The target was the MATH domain of rat ubiquitin carboxyl-terminal hydrolase 7: EATFQFTVERFSRLSESVLSPPCFVRNLPWKIMVMPRFYPDRPHQKSVGFFLQCNAESDSTSWSCHAQAVLKIINYRDDDKSFSRRISHLFFHKENDWGFSNFMAWSEVTDPEKGFIDDDKVTFEVFV

The starting nanobody, numbered sequentially along its chain, was: QVQLQESGGGLVQAGGSLRLSCTYSGQSLSNYLIGWFRQAPGKERETVATIEWSTGDTQYADAVKGRFTISRDNAKDTVYLEMNSLKPEDTAVYYCASLNLRRSSFPYENWGQGTQVTVSS

The two are predicted to dock like this:
């Protein structure tokens, strides 16, 4: 079990997926994956995609790990207002990430009055 | 694995109505976006309407707004496309497909075999 964080800078300008450095848990590398997300055919409805990725760079097909995790976006003004969601998933080479395409509305995370973004930075946390 | 099957296609006169069904088997749809798509001869497949199963949120292509309605029936694991005021340009093979909102990869998958809709004058 471990907790690790990843701060995405210039968050309002994020246009592609970003990955955190790996955190090793149970001898497997875990990464936070963050991206701007649009539902198909809904270009005006932007969300924060937030996923936990496991062992994606390995060519091995023989690994697996069932994990429960808490995915959280940190509220820097008040941690009681941080937003989290839980996952439970069997990670293996064909399903090496799991999370939420619509973790939070983009407009909510990027609203300077909400406490999630500071100096255009947003901090993501995983407890796995 | 998730499997989808379309039904309800047929020949209908312009101005008429038709209801397509997309029946789902396998896992629950709660993590999915379900879409209706169509492909006319010589054209690329295009999105017609989508519904997010868990919320009921819908989206429509401009060409069908006000004429088509996408809906769901939780008890029957079925997604419907009600097509009203049909036009000859609605003639196409209609497909349903699903998208898993929990994975970072975002392709529509689990495509059905399609059902032909033909609208005559």
């Amino acid at each position: 079990e471990a907790t690790f964080q990843f701060t995405v800078e210039r968050f309002s300008r994020l246009s592609e997926s970003v990955l955190s450095p790996p955190c090793f848990v149970r001898n497997l590398p875990w990464k936070i994956m963050v991206m701007p997300r649009f539902y198909p055919d809904r270009p005006h409805q932007k969300s924060v995609g937030f996923f936990l990725q496991c062992n994606a760079e390995s060519d091995s097909t023989s690994w697996s790990c069932h994990a429960q995790a808490v995915l959280k976006i940190i509220n820097y003004r008040d941690d009681d207002k941080s937003f989290s969601r839980r996952i439970s998933h069997l990670f293996f080479h064909k399903e090496n990430d799991w999370g939420f395409s619509n973790f939070m509305a983009w407009s909510e995370v990027t609203d300077p009055e909400k406490g999630f973004i500071d100096d255009d930075k947003v901090t993501f946390e995983v407890f796995v | 694995q998730v499997q989808l099957q379309e039904s309800g296609g047929g020949l209908v006169q312009a101005g008429g109505s038709l209801r397509l069904s997309c029946t789902y088997s396998g896992q629950s749809l709660s993590n999915y976006l379900i879409g209706w798509f169509r492909q006319a001869p010589g054209k690329e497949r295009e999105t017609v309407a989508t519904i997010e199963w868990s919320t009921g949120d819908t989206q429509y292509a401009d060409a069908v707004k006000g004429r088509f309605t996408i809906s769901r029936d939780n008890a029957k694991d079925t997604v419907y496309l009600e097509m009203n005021s049909l036009k000859p340009e609605d003639t196409a093979v209609y497909y349903c497909a699903s998208l898993n909102l929990r994975r970072s990869s975002f392709p529509y998958e689990n495509w059905g075999q399609g059902t032909q809709v033909t609208v005559s004058s």

All structures and effects of sequence changes were inferred from computational predictions rather than measured.

Introduced into the starting design, S28T/P107A produced a predicted gain in binding and was kept. Neither position, in CDR1 and CDR3 respectively, touched the target consistently before or after. Elsewhere, binder R103 gained a salt bridge to target D97 and a hydrogen bond to the target's K94 backbone, so the benefit may have been indirect.

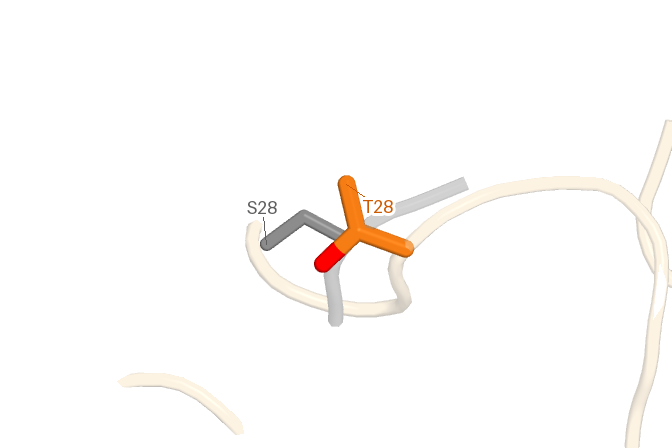
S28T, with the old side chain gray and the new one orange; target residues, blue in the close-ups, are too distant to appear here. The close-ups each come from a single predicted structure, whose polar contacts are dashed; only those that persist from model to model count as bonds in the text.

Given L101Y/S104T/Y108K, the variant was expected to fall far short of the best design so far. Among these CDR3 residues, L101 had paired its backbone with target S101, and Y108 had rested against target P40. S104 had nestled against target M33 and F51 while hydrogen bonding to R37 and D97. The variant could not be placed reliably on the target, leaving the cause unresolved.

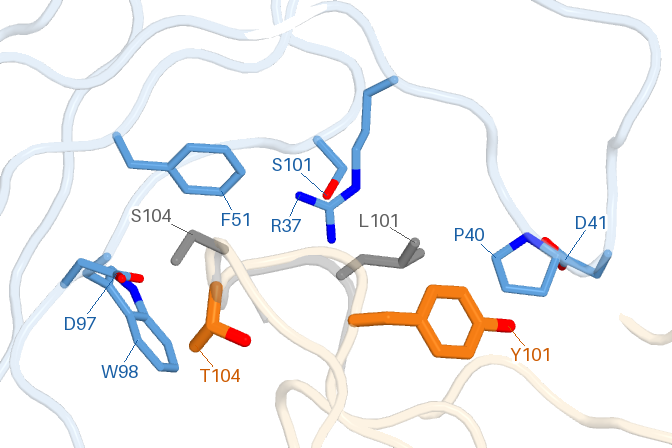
L101Y and S104T with target R37, P40, D97 and S101.

In the third trial, L101V/S104D was predicted to weaken binding greatly. V101 preserved the backbone pairing with target S101. D104, however, lost the backbone hydrogen bond to target R37 and put a negative charge beside target D97, where the serine hydroxyl had been a bonding partner. Repulsion between the carboxylates was a plausible cause.

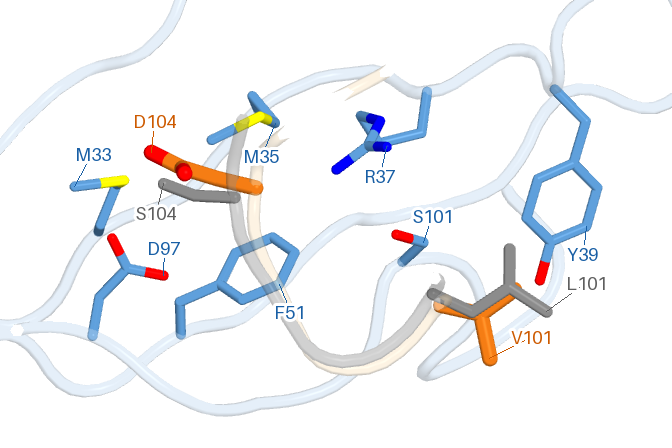
S104D and L101V with target M33, R37, D97 and S101.

Next to the best design so far, the E52N/N100F/R103N variant bound worse in the model. In CDR2, N52 lost the glutamate's hydrogen bond to target Y39. In CDR3, the new phenylalanine lay against target W98, but N103 gave up the arginine's contacts with target K94, E95, D97 and W98. These losses apparently outweighed the added aromatic contact.

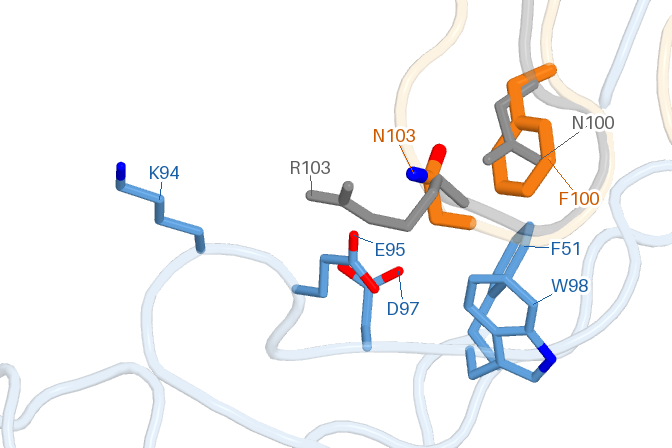
R103N and N100F with target K94, E95, D97 and W98.

The CDR1 changes N31V/L33E produced a loss in predicted binding. N31 had only grazed target W98, whereas L33 had packed against target P40, and neither replacement made a lasting contact. A carboxylate probably suited the nonpolar proline ring less well than leucine did.

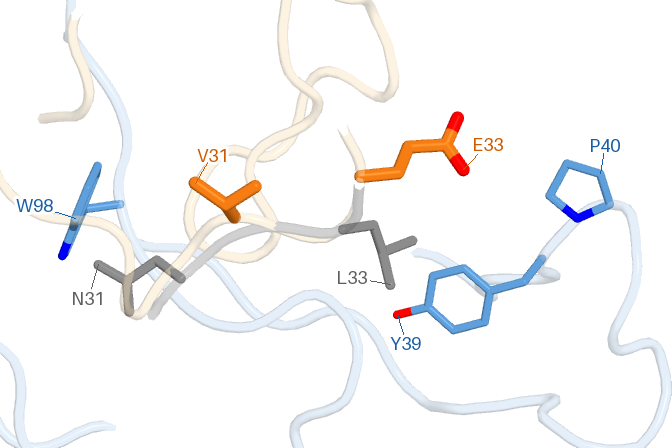
L33E and N31V with target Y39, P40 and W98.

Given R103I/Y108W, the variant was expected to surpass the best design so far, and it was carried forward. I103 gave up the salt bridge to target D97 but still lay against target W98, a natural partner for a hydrophobic side chain. W108 offered a larger ring to target P40, and binder T50 gained a hydrogen bond to target D41. The contributions of the two changes could not be separated.

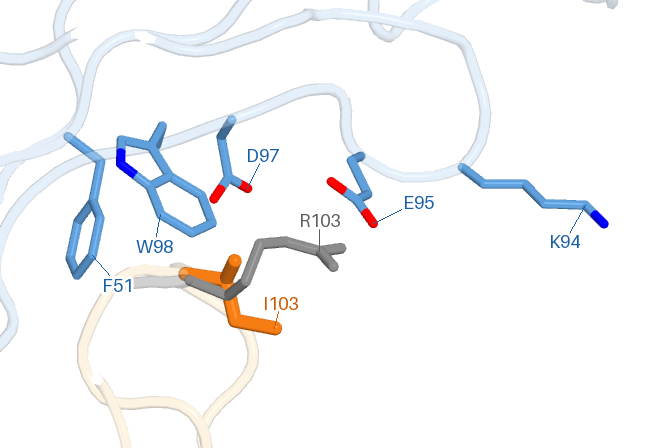
R103I with target K94, E95, D97 and W98.

In the seventh trial, N31D/Q59N/S104L was predicted to weaken binding. D31 made no stable contact, while N59 in CDR2 gained hydrogen bonds to target D41. L104 still touched target M33 and F51 but lost the hydrogen bonds to D97, suggesting that nonpolar bulk could not replace the serine's polar interactions.

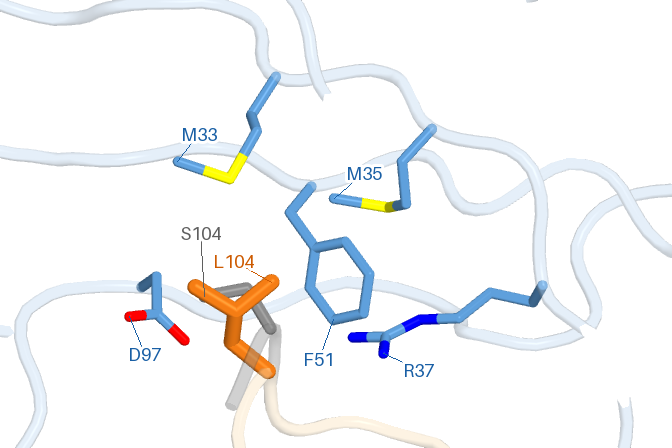
S104L with target M33, R37, F51 and D97.

Next to the best design so far, the Q59N/N100H variant bound about equally well in the model and was not kept. N59 again hydrogen bonded to target D41, against which glutamine had only packed, and H100 made closer contact with target W98. Binder L33 lost its contact with target P40, which may have offset these additions.

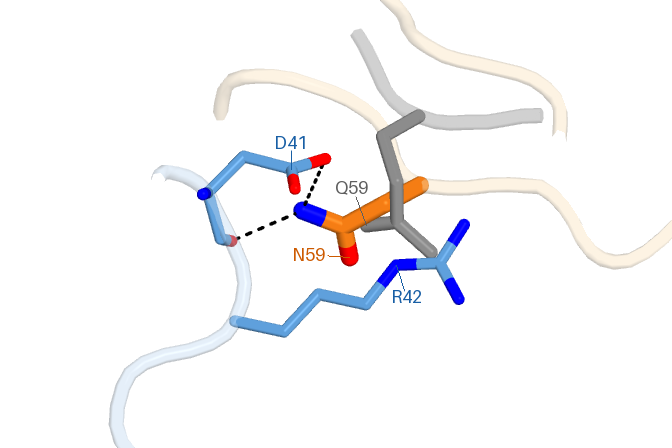
Q59N with target D41 and R42.

Introduced into the best design so far, N31D/Q59N/L99F produced a predicted gain in binding and was adopted. D31 only brushed target W98, and N59 hydrogen bonded to target D41. In CDR3, F99 replaced leucine against target P40, an aromatic-proline pairing that is often favorable. The backbones of binder I103 and S105 also gained hydrogen bonds to target R37. The seventh trial had shared N31D/Q59N, so the different outcome pointed to adding F99, retaining S104, or both.

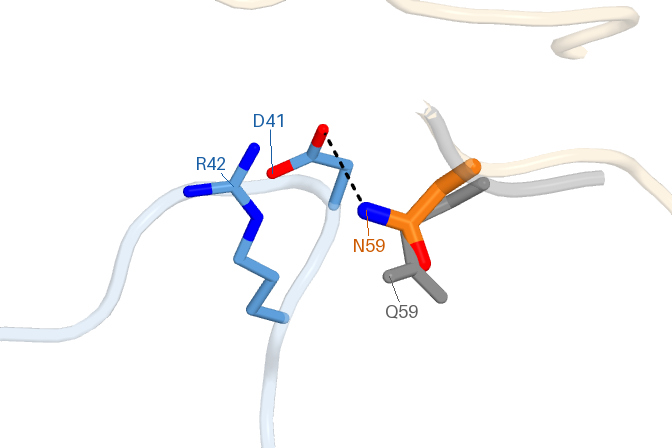
Q59N with target D41 and R42.

Given R102Y/S104W, the variant was expected to bind far more weakly than the best design so far. Binder R102 had lain against target W98 and F100 and hydrogen bonded to the target's G99 backbone. No reliable binding arrangement emerged for the variant. Tryptophan may have been too large for the serine's site, although the change at 102 could also have contributed.

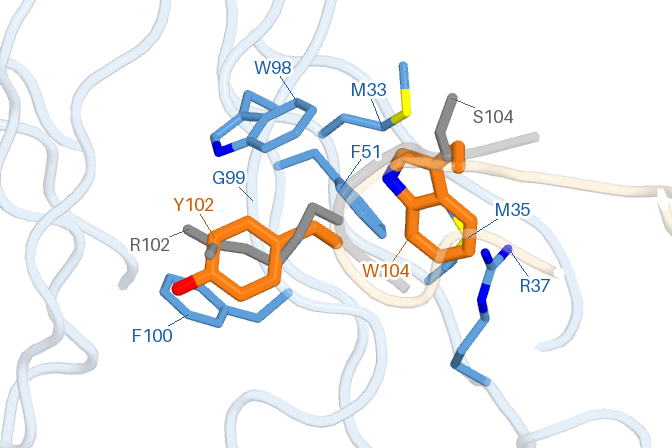
S104W and R102Y, laid onto the earlier design's pose, with target M33, F51, W98 and F100.

In the eleventh trial, L33H/F106I was predicted to weaken binding greatly. H33 still touched target Y39, and I106 in CDR3 still touched target R37, but both lost contact with target P40. Binder E52 also lost a salt bridge to target R42. The result suggested that nonpolar packing around the proline mattered.

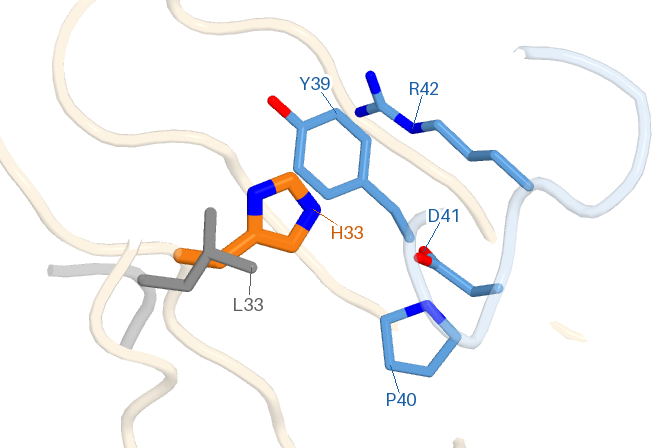
L33H with target Y39, P40, D41 and R42.

Next to the best design so far, the L101Y/S104N variant bound far worse in the model. Y101 maintained the backbone pairing with target S101 and added contact with target N102. N104 hydrogen bonded to target R37 but no longer to D97. Polarity alone therefore seemed insufficient at 104, though the tyrosine's effect was not isolated.

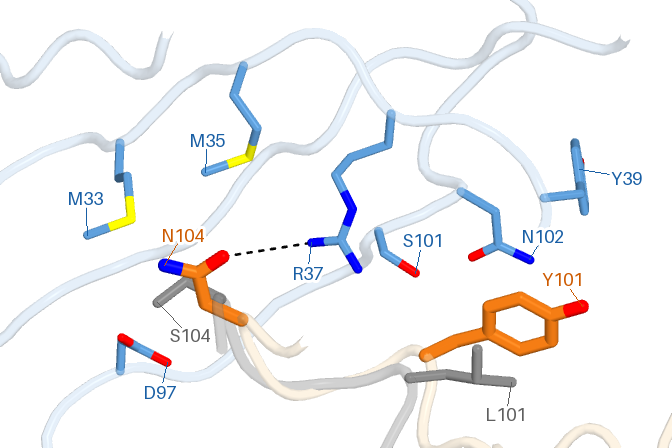
L101Y and S104N with target R37, Y39, D97, S101 and N102.

The changes T50I/S104Y produced a large loss in predicted binding, and the complex could not be modelled with confidence. Isoleucine lacked the hydroxyl with which T50, in CDR2, could hydrogen bond to target D41. Tyrosine brought a bulky ring to the serine's site by target M33 and F51. Either could have disrupted the fit.

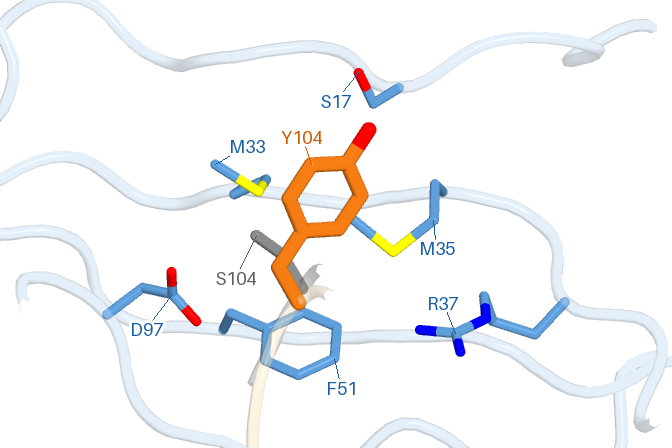
S104Y with target M33, R37, F51 and D97.

Given E52P/R102H, the variant was expected to fall short of the best design so far. H102 reproduced the arginine's contacts with target W98, G99 and F100. P52 touched target Y39 and R42 but could not form the glutamate's salt bridge to R42, making that loss the most visible explanation.

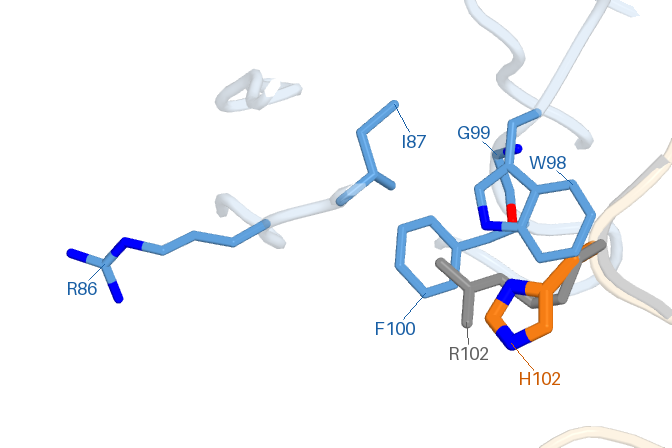
R102H with target W98, G99 and F100.

In the fifteenth trial, S104V/W108M was predicted to weaken binding greatly. V104 added contact with target M35 but lost the side-chain hydrogen bond to target D97 and the backbone bond to R37. M108 did not maintain the tryptophan's packing against target P40. Both losses probably contributed.

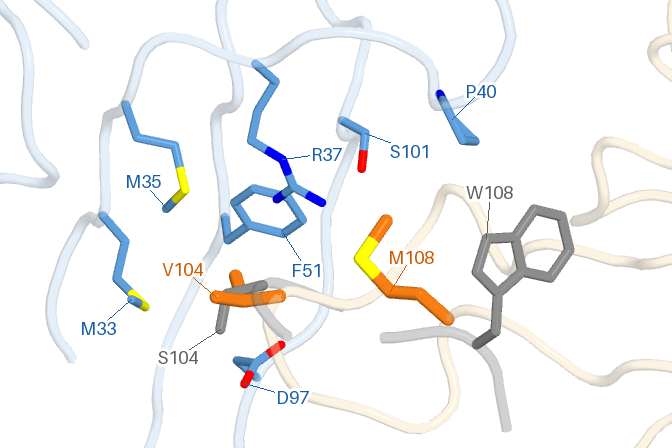
S104V and W108M with target M35, R37, P40 and D97.

Next to the best design so far, the N59Q/I103R variant bound about equally well in the model and was not kept. Q59 exchanged the hydrogen bond to target D41 for contact with R42. R103 restored the salt bridge to target D97 and still lay against W98. Unless the two reversions cancelled out, the earlier gains probably owed more to accompanying changes such as Y108W and L99F.

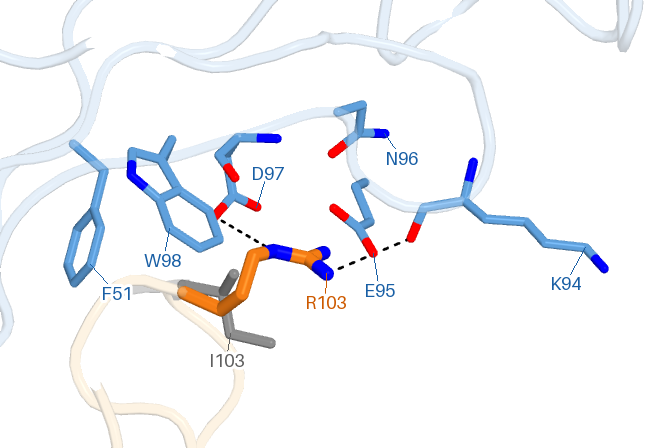
I103R with target K94, E95, D97 and W98.

The best design overall came from the ninth trial and carried S28T/N31D/Q59N/L99F/R103I/P107A/Y108W. It had a confidently modelled interface and was predicted to bind far better than the starting nanobody.

Its sequence was: QVQLQESGGGLVQAGGSLRLSCTYSGQTLSDYLIGWFRQAPGKERETVATIEWSTGDTNYADAVKGRFTISRDNAKDTVYLEMNSLKPEDTAVYYCASFNLRISSFAWENWGQGTQVTVSS

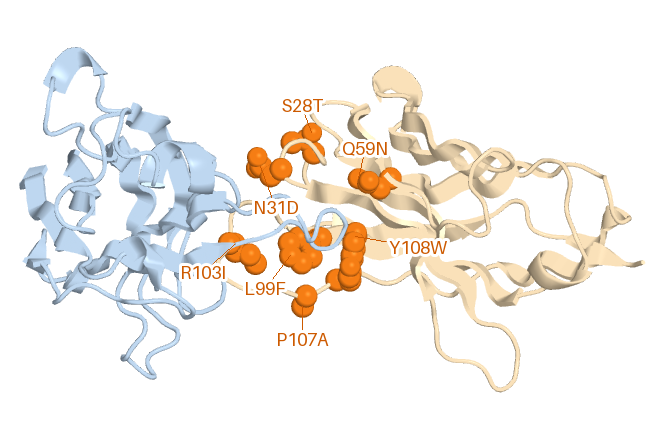
The whole final complex, with the target pale blue, the binder pale orange and the side chains that differ from the start as orange spheres.

Overall, the predictions favored a small serine at binder position 104, set against target M33 and F51 and hydrogen bonded to R37 and D97. Every variant with a larger, branched or acidic residue there fared worse, although each also carried other changes. The preceding CDR3 residues, L101 and R102, paired their backbones with target S101 and G99. Position 103 accepted isoleucine or arginine, both long or hydrophobic enough to pack against target W98.

Around target P40, the predictions favored nonpolar and aromatic side chains, supplied by binder L33, F99, F106 and W108. The adjacent charged residues were matched by polar partners in CDR2: T50 and either asparagine or glutamine at 59 for target D41, and E52 for target R42. The changes to avoid, on this computed evidence, were added bulk or negative charge at binder position 104, polar or charged residues at 33, loss of the aromatic rings at 106 and 108, and removal of the carboxylate at 52.